The target is a leucine-rich repeat domain-containing protein from Prevotellaceae.

Target sequence: SAFSGCSGLTSLTLPSSVTSIGESAFSGCSGLTSLTLPSSVSSIGESAFSGCSGLSSIYVNWESPLSIDASTFEDANTGKCILYVPKGTYDDYWISNWGIFENIVEYDPTGIDHITTSGEAKEISRYAADGQRLEVPAKGLNIVKYSDGCVKKVVVQ

Starting minibinder sequence: QPPKRPISEKEIRLEAKDWMESVIEEYGIKSDKELDKVLDEFRKEFFIKYLKENYVMPGIEKIAEEAFKMIYKIFLKRLKKRQ

In silico complex, binder last:
């Protein structure tokens, strides 16, 4: 609650020494647009970011989503804010209380080169297991390269 | 008759998500109140029965009910934000 009602705060990156965020700690910080939560945080209190109606991006780094209360981001622009989650964790975040964020995008938390945006990356090439270029999905293992540089392995029925 | 396959709690939640997305699309649901009218006890019981008939997991009925309720609340919150 040390920062509750602080409408002038626009960007928040918490240091790695922070292990908990208290109840209502940033409640009403409507000027906050960017939030980065370090993996050292092991608890976030009820309503901690309630009323952060200006949020446009949140970065998290937990491979397993940190448990949060439904009130944590109450009235926090969850329809438009982009929740950036570690690569490979999209489904995990969607099926947790973080799933209230409608725009979940995977990124590489090692800080190398780029951030993948969900729904904006386009398939540019596709290959079979033997390296043959595929024009369309084919039964079996498909190796798919996307415009943001990501490569995913997909098993087609 | 074929052996039932194992399933995880994560997979059950994903099944619930896919199920509810299909309902929302099929019925053209735009609001939390519309969803509440369509997703009744019969549909929840049908989801649980489907899982029990196809998968093996200790305590699957309770876990499936909890997963259904959690995913349902997520969709309600998303639809409520849209007004």
């Amino acid at each position: 609650s040390a920062f509750s009602g602080c409408s002038g705060l626009t960007s928040l990156t918490l240091p790695s020494s922070v292990t908990s965020i208290g109840e209502s700690a940033f409640s009403g910080c409507s000027g906050l647009t960017s939030l980065t939560l370090p993996s050292s945080v092991s608890s976030i209190g009820e309503s901690a970011f309630s009323g952060c109606s200006g949020l446009s991006s949140i970065y998290v780094n937990w491979e397993s989503p940190l448990s949060i209360d439904a009130s944590t981001f109450e009235d926090a622009n969850t329809g438009k804010c982009i929740l950036y989650v570690p690569k490979g964790t999209y489904d995990d975040y969607w099926i947790s209380n973080w799933g209230i964020f409608e725009n979940i995008v995977e990124y590489d938390p090692t800080g190398i080169d780029h951030i993948t945006t969900s729904g904006e990356a386009k398939e540019i090439s596709r290959y079979a297991a033997d390296g043959q270029r595929l024009e369309v999905p084919a039964k079996g293992l498909n190796i798919v390269k996307y415009s943001d540089g990501c490569v995913k392995k997909v098993v087609v029925q | 008759q074929p052996p039932k396959r194992p399933i995880s709690e994560k997979e059950i939640r994903l099944e619930a998500k896919d199920w509810m997305e299909s309902v929302i699309e099929e019925y053209g649901i735009k609001s939390d109140k519309e969803l509440d009218k369509v997703l009744d006890e019969f549909r929840k019981e049908f989801f649980i029965k489907y899982l029990k008939e196809n998968y093996v997991m200790p305590g699957i009925e309770k876990i499936a009910e909890e997963a259904f309720k959690m995913i349902y609340k997520i969709f309600l919150k998303r639809l409520k934000k849209r007004q």

Every structure and every effect on binding described here is computed rather than measured.

## Mutant 1

Q: Is the binder with Ile74 to Ser worse at binding than the incumbent, here the starting design?

A: Yes, it is predicted to be far worse. Ile74, on binder helix 4, rests against the target's Trp94, Ile95 and Gly99. With serine, no reliable pose emerges, probably because a small polar side chain cannot cover this nonpolar patch.

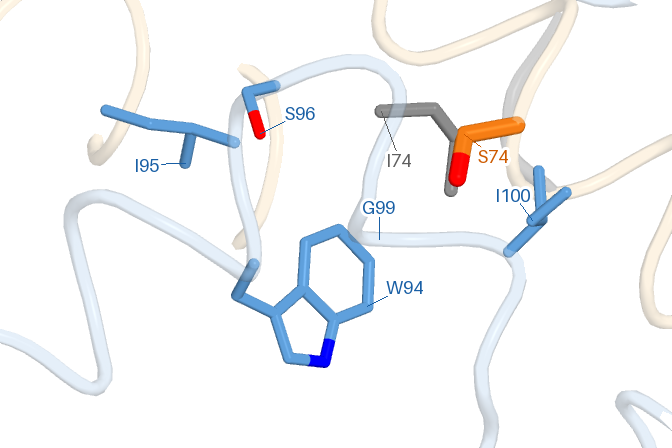
Ile74 to Ser, with the old side chain gray, the new one orange, and target residues including Trp94, Ile95 and Gly99 blue. These views use one predicted model apiece and draw its polar contacts as dashes; a bond that most other predictions lack is treated as absent in the text.

## Mutant 2

Q: What is the expected binding outcome of Lys81 to Arg?

A: Probably unchanged binding, so the incumbent stays. Lys81, on helix 4, only grazes the target. Arginine hydrogen-bonds to target Thr78 and the Ile100 backbone, touches Gly79 and forms a salt bridge with Glu102. However, the pose shifts and binder Lys10 leaves target Ile95, which may offset the gains.

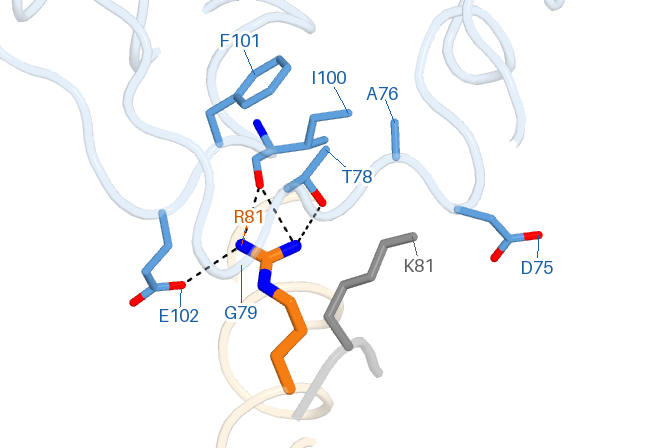
Lys81 to Arg, with target Thr78, Gly79, Ile100 and Glu102.

## Mutant 3

Q: How would you characterise the binding outcome of Lys17 to Trp?

A: Severely impaired binding is predicted. Lys17, on helix 1, lies against target Trp94, and the mutant cannot be placed with confidence. A rigid ring system may not fit where a flexible chain does.

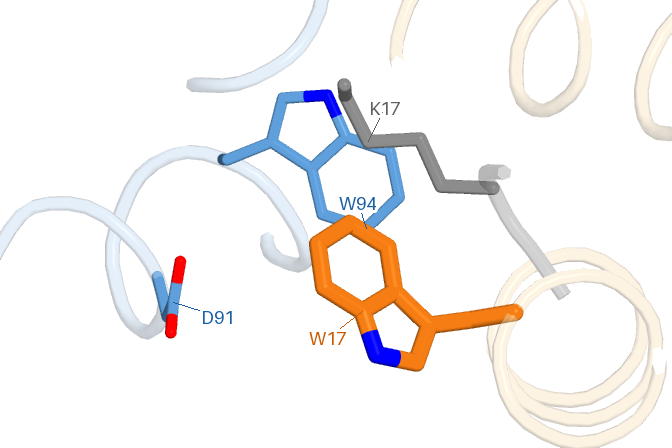
Lys17 to Trp, with target Asp91 and Trp94.

## Mutant 4

Q: What effect does Lys17 to Ile have on binding?

A: The predicted effect is very unfavourable. No dependable pose replaces lysine's contact with target Trp94, suggesting that hydrophobicity alone is not enough here.

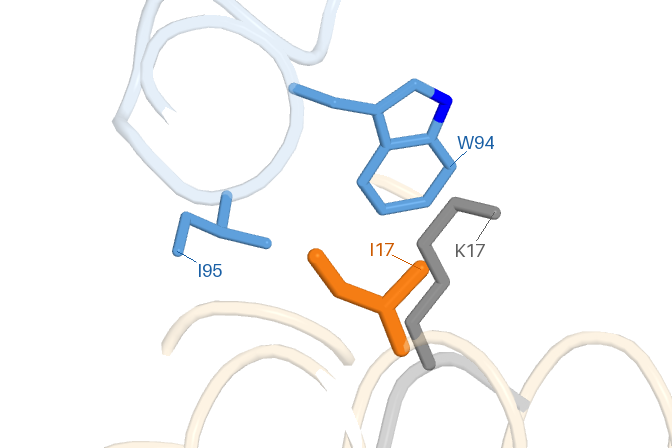
Lys17 to Ile, with target Trp94 and Ile95.

## Mutant 5

Q: Is Lys81 to Asn worth synthesizing for tighter binding?

A: Yes, predicted binding is far better, and this becomes the incumbent. Where lysine merely brushes the target, asparagine hydrogen-bonds to its Thr78 and sits against Gly79, in a shifted pose. Arginine makes these contacts too without benefit, so a short, neutral side chain may fit this loop better.

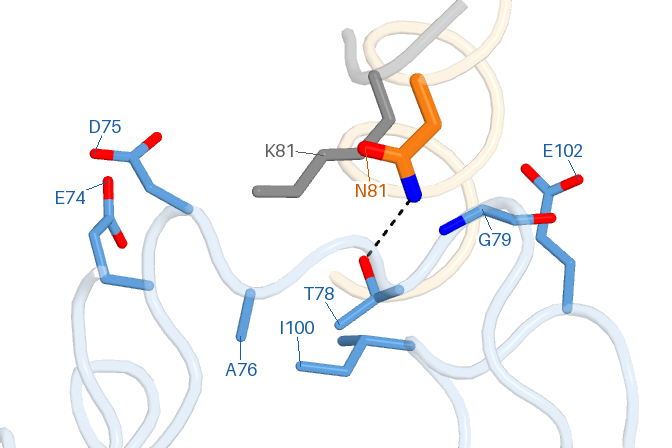
Lys81 to Asn, with target Thr78 and Gly79.

## Mutant 6

Q: Is Lys17 to Thr likely to make the binder stickier?

A: No, it is expected to be much less sticky. The mutant has no convincing pose. Like isoleucine, threonine is uncharged and branched near the backbone, and may lack lysine's reach along target Trp94.

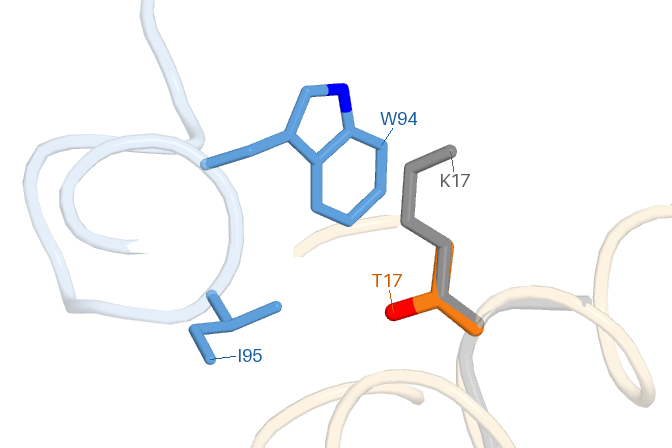
Lys17 to Thr, with target Trp94 and Ile95.

## Mutant 7

Q: Is the Leu14 to Gly mutant worse at binding than the incumbent?

A: Yes, far worse in the prediction. Leu14, on helix 1, nestles against target Asp91 and Ile95, whereas the mutant's placement is uncertain. Glycine removes the side chain that makes those contacts and may also loosen the helix.

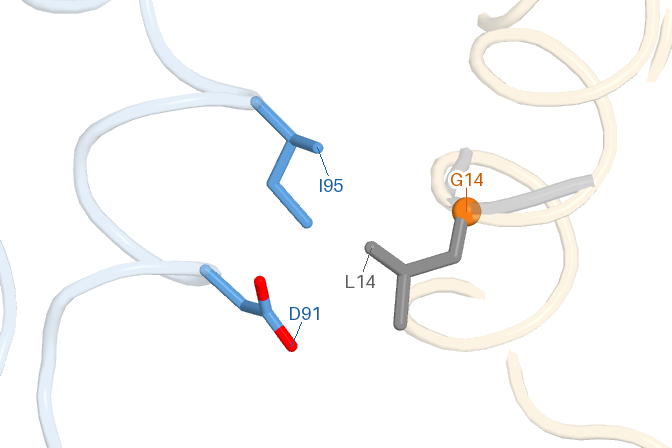
Leu14 to Gly, with target Asp91 and Ile95.

## Mutant 8

Q: What is the expected binding outcome of Arg78 to Lys?

A: Probably diminished binding. At this helix 4 position, both residues touch target Trp94 and hydrogen-bond to the backbone of Gly99 and Phe101. Lysine keeps the charge but loses contact with target Glu102, so arginine's longer reach and broad tip seem to matter.

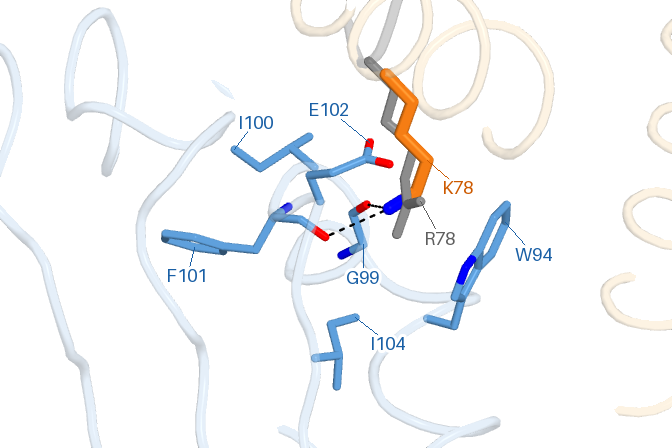
Arg78 to Lys, with target Trp94, Gly99, Phe101 and Glu102.

## Mutant 9

Q: How would you characterise the outcome of Leu14 to Asp, Ile74 to Arg and Arg82 to Phe together?

A: Computed binding is greatly impaired, with no trustworthy pose. The edits put charges where Leu14 and Ile74 meet target Ile95, and remove the helix 4 arginine that pairs with target Glu102. Asp14 might also repel target Asp91. No single edit can be blamed.

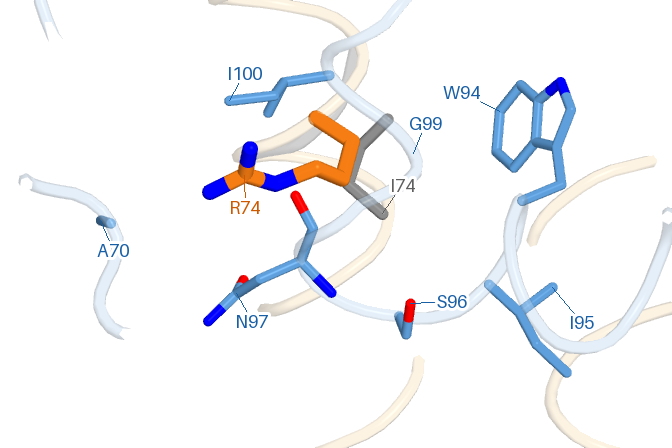
Ile74 to Arg, with target Trp94, Ile95 and Gly99.

## Mutant 10

Q: What effect does Lys10 to Met have on binding?

A: Predicted binding suffers badly. Lys10, on helix 1, forms a salt bridge with target Asp92. Methionine cannot, and instead meets target Asn97, Gly99 and Ile100 in a different pose. The charge pair probably helps orient the binder.

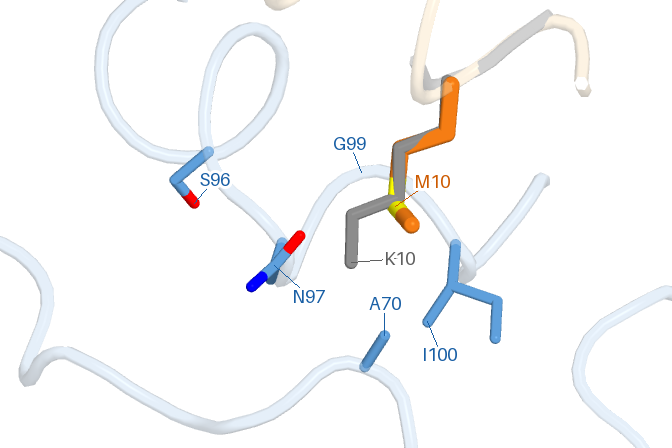
Lys10 to Met, with target Asn97, Gly99 and Ile100.

## Mutant 11

Q: Is Arg78 to Pro worth synthesizing for tighter binding?

A: No, it is predicted to bind far worse, and no credible pose appears. Proline cannot donate arginine's hydrogen bonds to the target backbone at Gly99 and Phe101, and probably distorts helix 4.

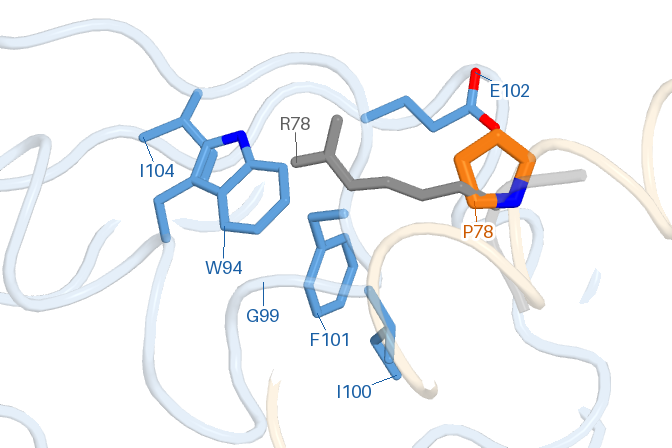
Arg78 to Pro, with target Trp94, Gly99 and Phe101.

## Mutant 12

Q: Is Arg13 to Tyr likely to make the binder stickier?

A: Yes, it is expected to be stickier and becomes the incumbent. This helix 1 position gives up a hydrogen bond to the backbone of target Ile95 but still leans on that residue, while binder Met70 gains contact with target Asn97. An aromatic ring may cover Ile95 better.

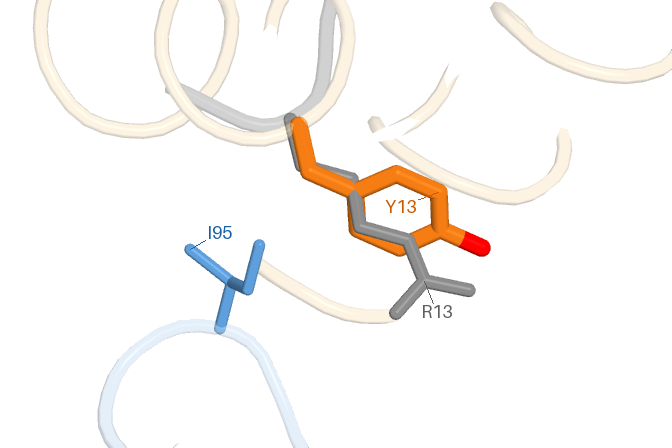
Arg13 to Tyr, with target Ile95.

## Mutant 13

Q: Is the mutant with Lys77 to Tyr and Arg82 to Tyr worse at binding than the incumbent?

A: Yes, it is modelled as worse. These helix 4 positions lose their salt bridges to target Glu74 and Glu102, respectively. Both tyrosines hydrogen-bond to target Thr78, and Tyr82 also bonds to nearby backbone, but binder Asn81 loses its hold on Thr78 and Gly79. The new contacts apparently fail to repay the losses.

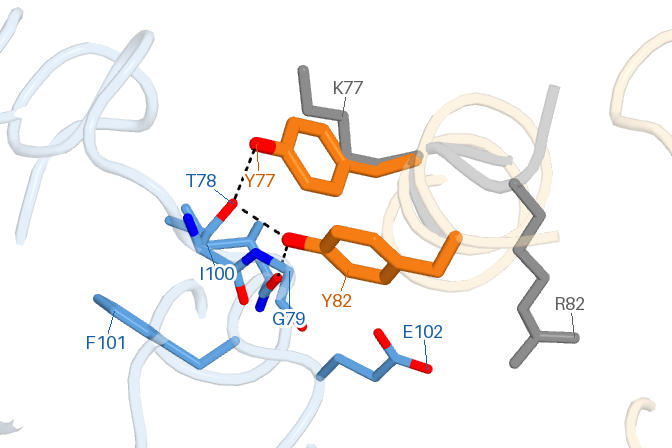
Lys77 to Tyr and Arg82 to Tyr, with target Thr78, Gly79, Ile100 and Glu102.

## Mutant 14

Q: What is the expected binding outcome of Lys10 to Arg with Lys77 to Val?

A: Probably improved binding, and both edits join the incumbent. Arg10 preserves the salt bridge to target Asp92. Val77 stays against target Ile100 but gives up the bridge to Glu74, and binder Met70 leaves target Asn97. These contacts do not explain the gain, and neither edit is tested alone.

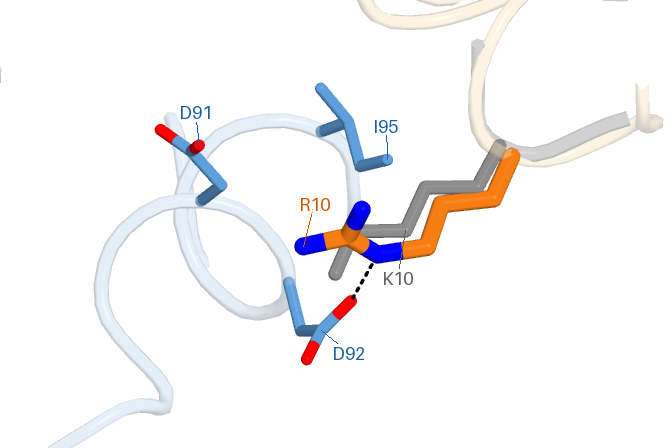
Lys10 to Arg, with target Asp91, Asp92 and Ile95.

## Mutant 15

Q: How would you characterise the outcome of Phe46 to Ala, Ile74 to Arg and Asn81 to Lys together?

A: Impaired binding is predicted. Arg74 gains hydrogen bonds to the target backbone but loses Ile95. Lys81 trades the bond to target Thr78 for one to the Gly79 backbone and a salt bridge with Glu102. Target Asp91 pairs with binder Lys17 but also nears the binder's like-charged Asp18. Position 46, on helix 3, has no lasting target contact either way, though alanine might weaken the fold. Any of the edits could contribute.

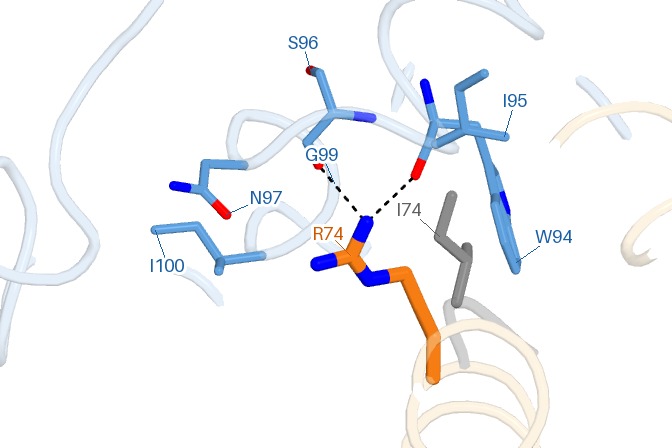
Ile74 to Arg, with target Trp94, Ile95, Ser96 and Gly99.

## Mutant 16

Q: What effect does Tyr13 to Val have on binding?

A: The computed effect is unfavourable. Both residues touch target Ile95, so the contacts offer no clear cause, though the smaller valine may bury less of it.

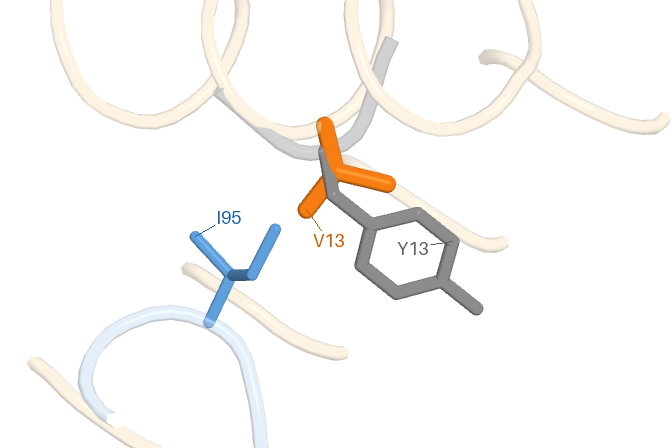
Tyr13 to Val, with target Ile95.

## Mutant 17

Q: Is the mutant with Lys17 to Arg, Tyr72 to Arg and Lys73 to Asn worth synthesizing for tighter binding?

A: Yes, it is predicted to bind better and becomes the incumbent. Lys17 sits near the target's like-charged Lys145. In a shifted pose, Arg17 pairs with target Asp91 and still lies along Trp94. On helix 4, position 72 remains without steady target contact, and Asn73 just grazes target Ala70. The new salt bridge is a plausible cause, but its effect is not isolated.

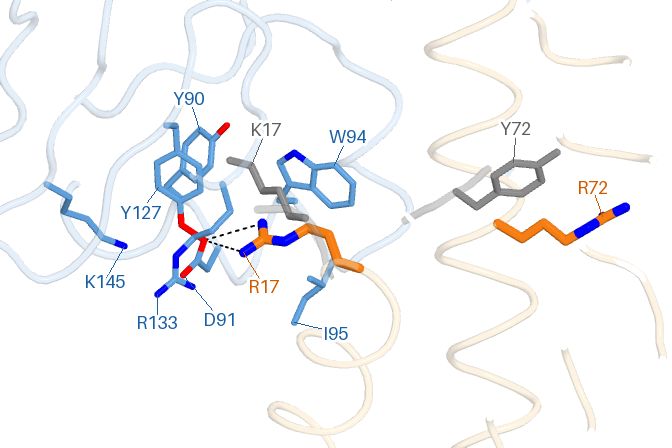
Lys17 to Arg and Tyr72 to Arg, with target Asp91, Trp94 and Lys145.

## Mutant 18

Q: Is Ile74 to Trp likely to make the binder stickier?

A: No, it is expected to be much less sticky, and its pose is unresolved. Tryptophan is probably too bulky for the space isoleucine fills among target Trp94, Ile95 and Gly99.

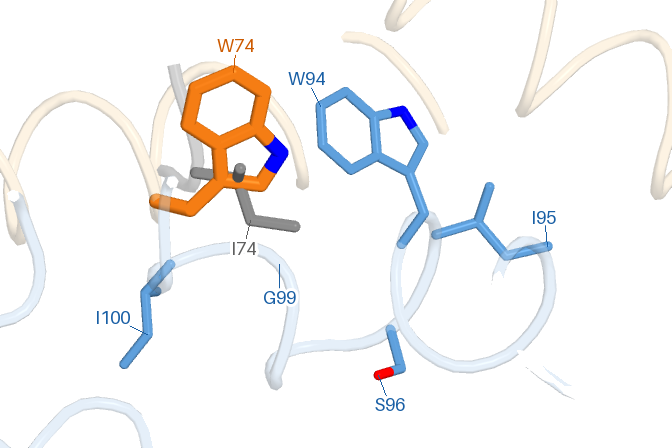
Ile74 to Trp, with target Trp94, Ile95 and Gly99.

## Mutant 19

Q: Is the mutant with Leu14 to Met and Phe75 to Lys worse at binding than the incumbent?

A: Yes, it is predicted to be worse. Met14 still touches target Asp91 and Ile95, and Lys75, on helix 4, still meets Trp94, but binder Ile74 slips off Ile95. Either edit may loosen the nonpolar packing.

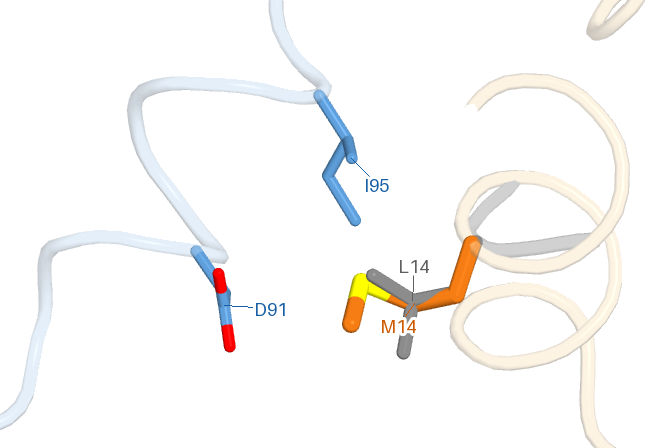
Leu14 to Met, with target Asp91 and Ile95.

## What the target wants

Mutant 17 is the best overall, with predicted binding far better than the start. It carries Lys10 to Arg, Arg13 to Tyr, Lys17 to Arg, Tyr72 to Arg, Lys73 to Asn, Lys77 to Val and Lys81 to Asn.

Final sequence: QPPKRPISEREIYLEARDWMESVIEEYGIKSDKELDKVLDEFRKEFFIKYLKENYVMPGIEKIAEEAFKMIRNIFLVRLKNRQ

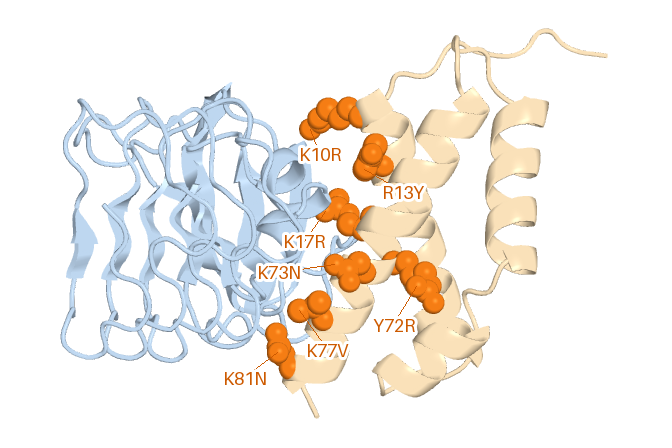
The final complex, with the target pale blue, the binder pale orange, and side chains that differ from the start as orange spheres.

The predictions favour covering target Trp94 and Ile95 with nonpolar and aromatic side chains from binder helices 1 and 4: Tyr13, Leu14, Ile71, Ile74 and Phe75. Around these, they favour long, positive side chains at binder positions 10, 17 and 82, facing target Asp92, Asp91 and Glu102, respectively. The target's loops are best met by binder Arg78, bonding to the backbone of Gly99 and Phe101, and by a short, neutral Asn81, bonding to Thr78.

They disfavour small polar or oversized residues at binder position 74, glycine at 14, uncharged replacements at 10 or 17, and proline or even lysine at 78. Extra hydrogen bonds alone do not ensure better predicted binding, especially when they displace existing contacts.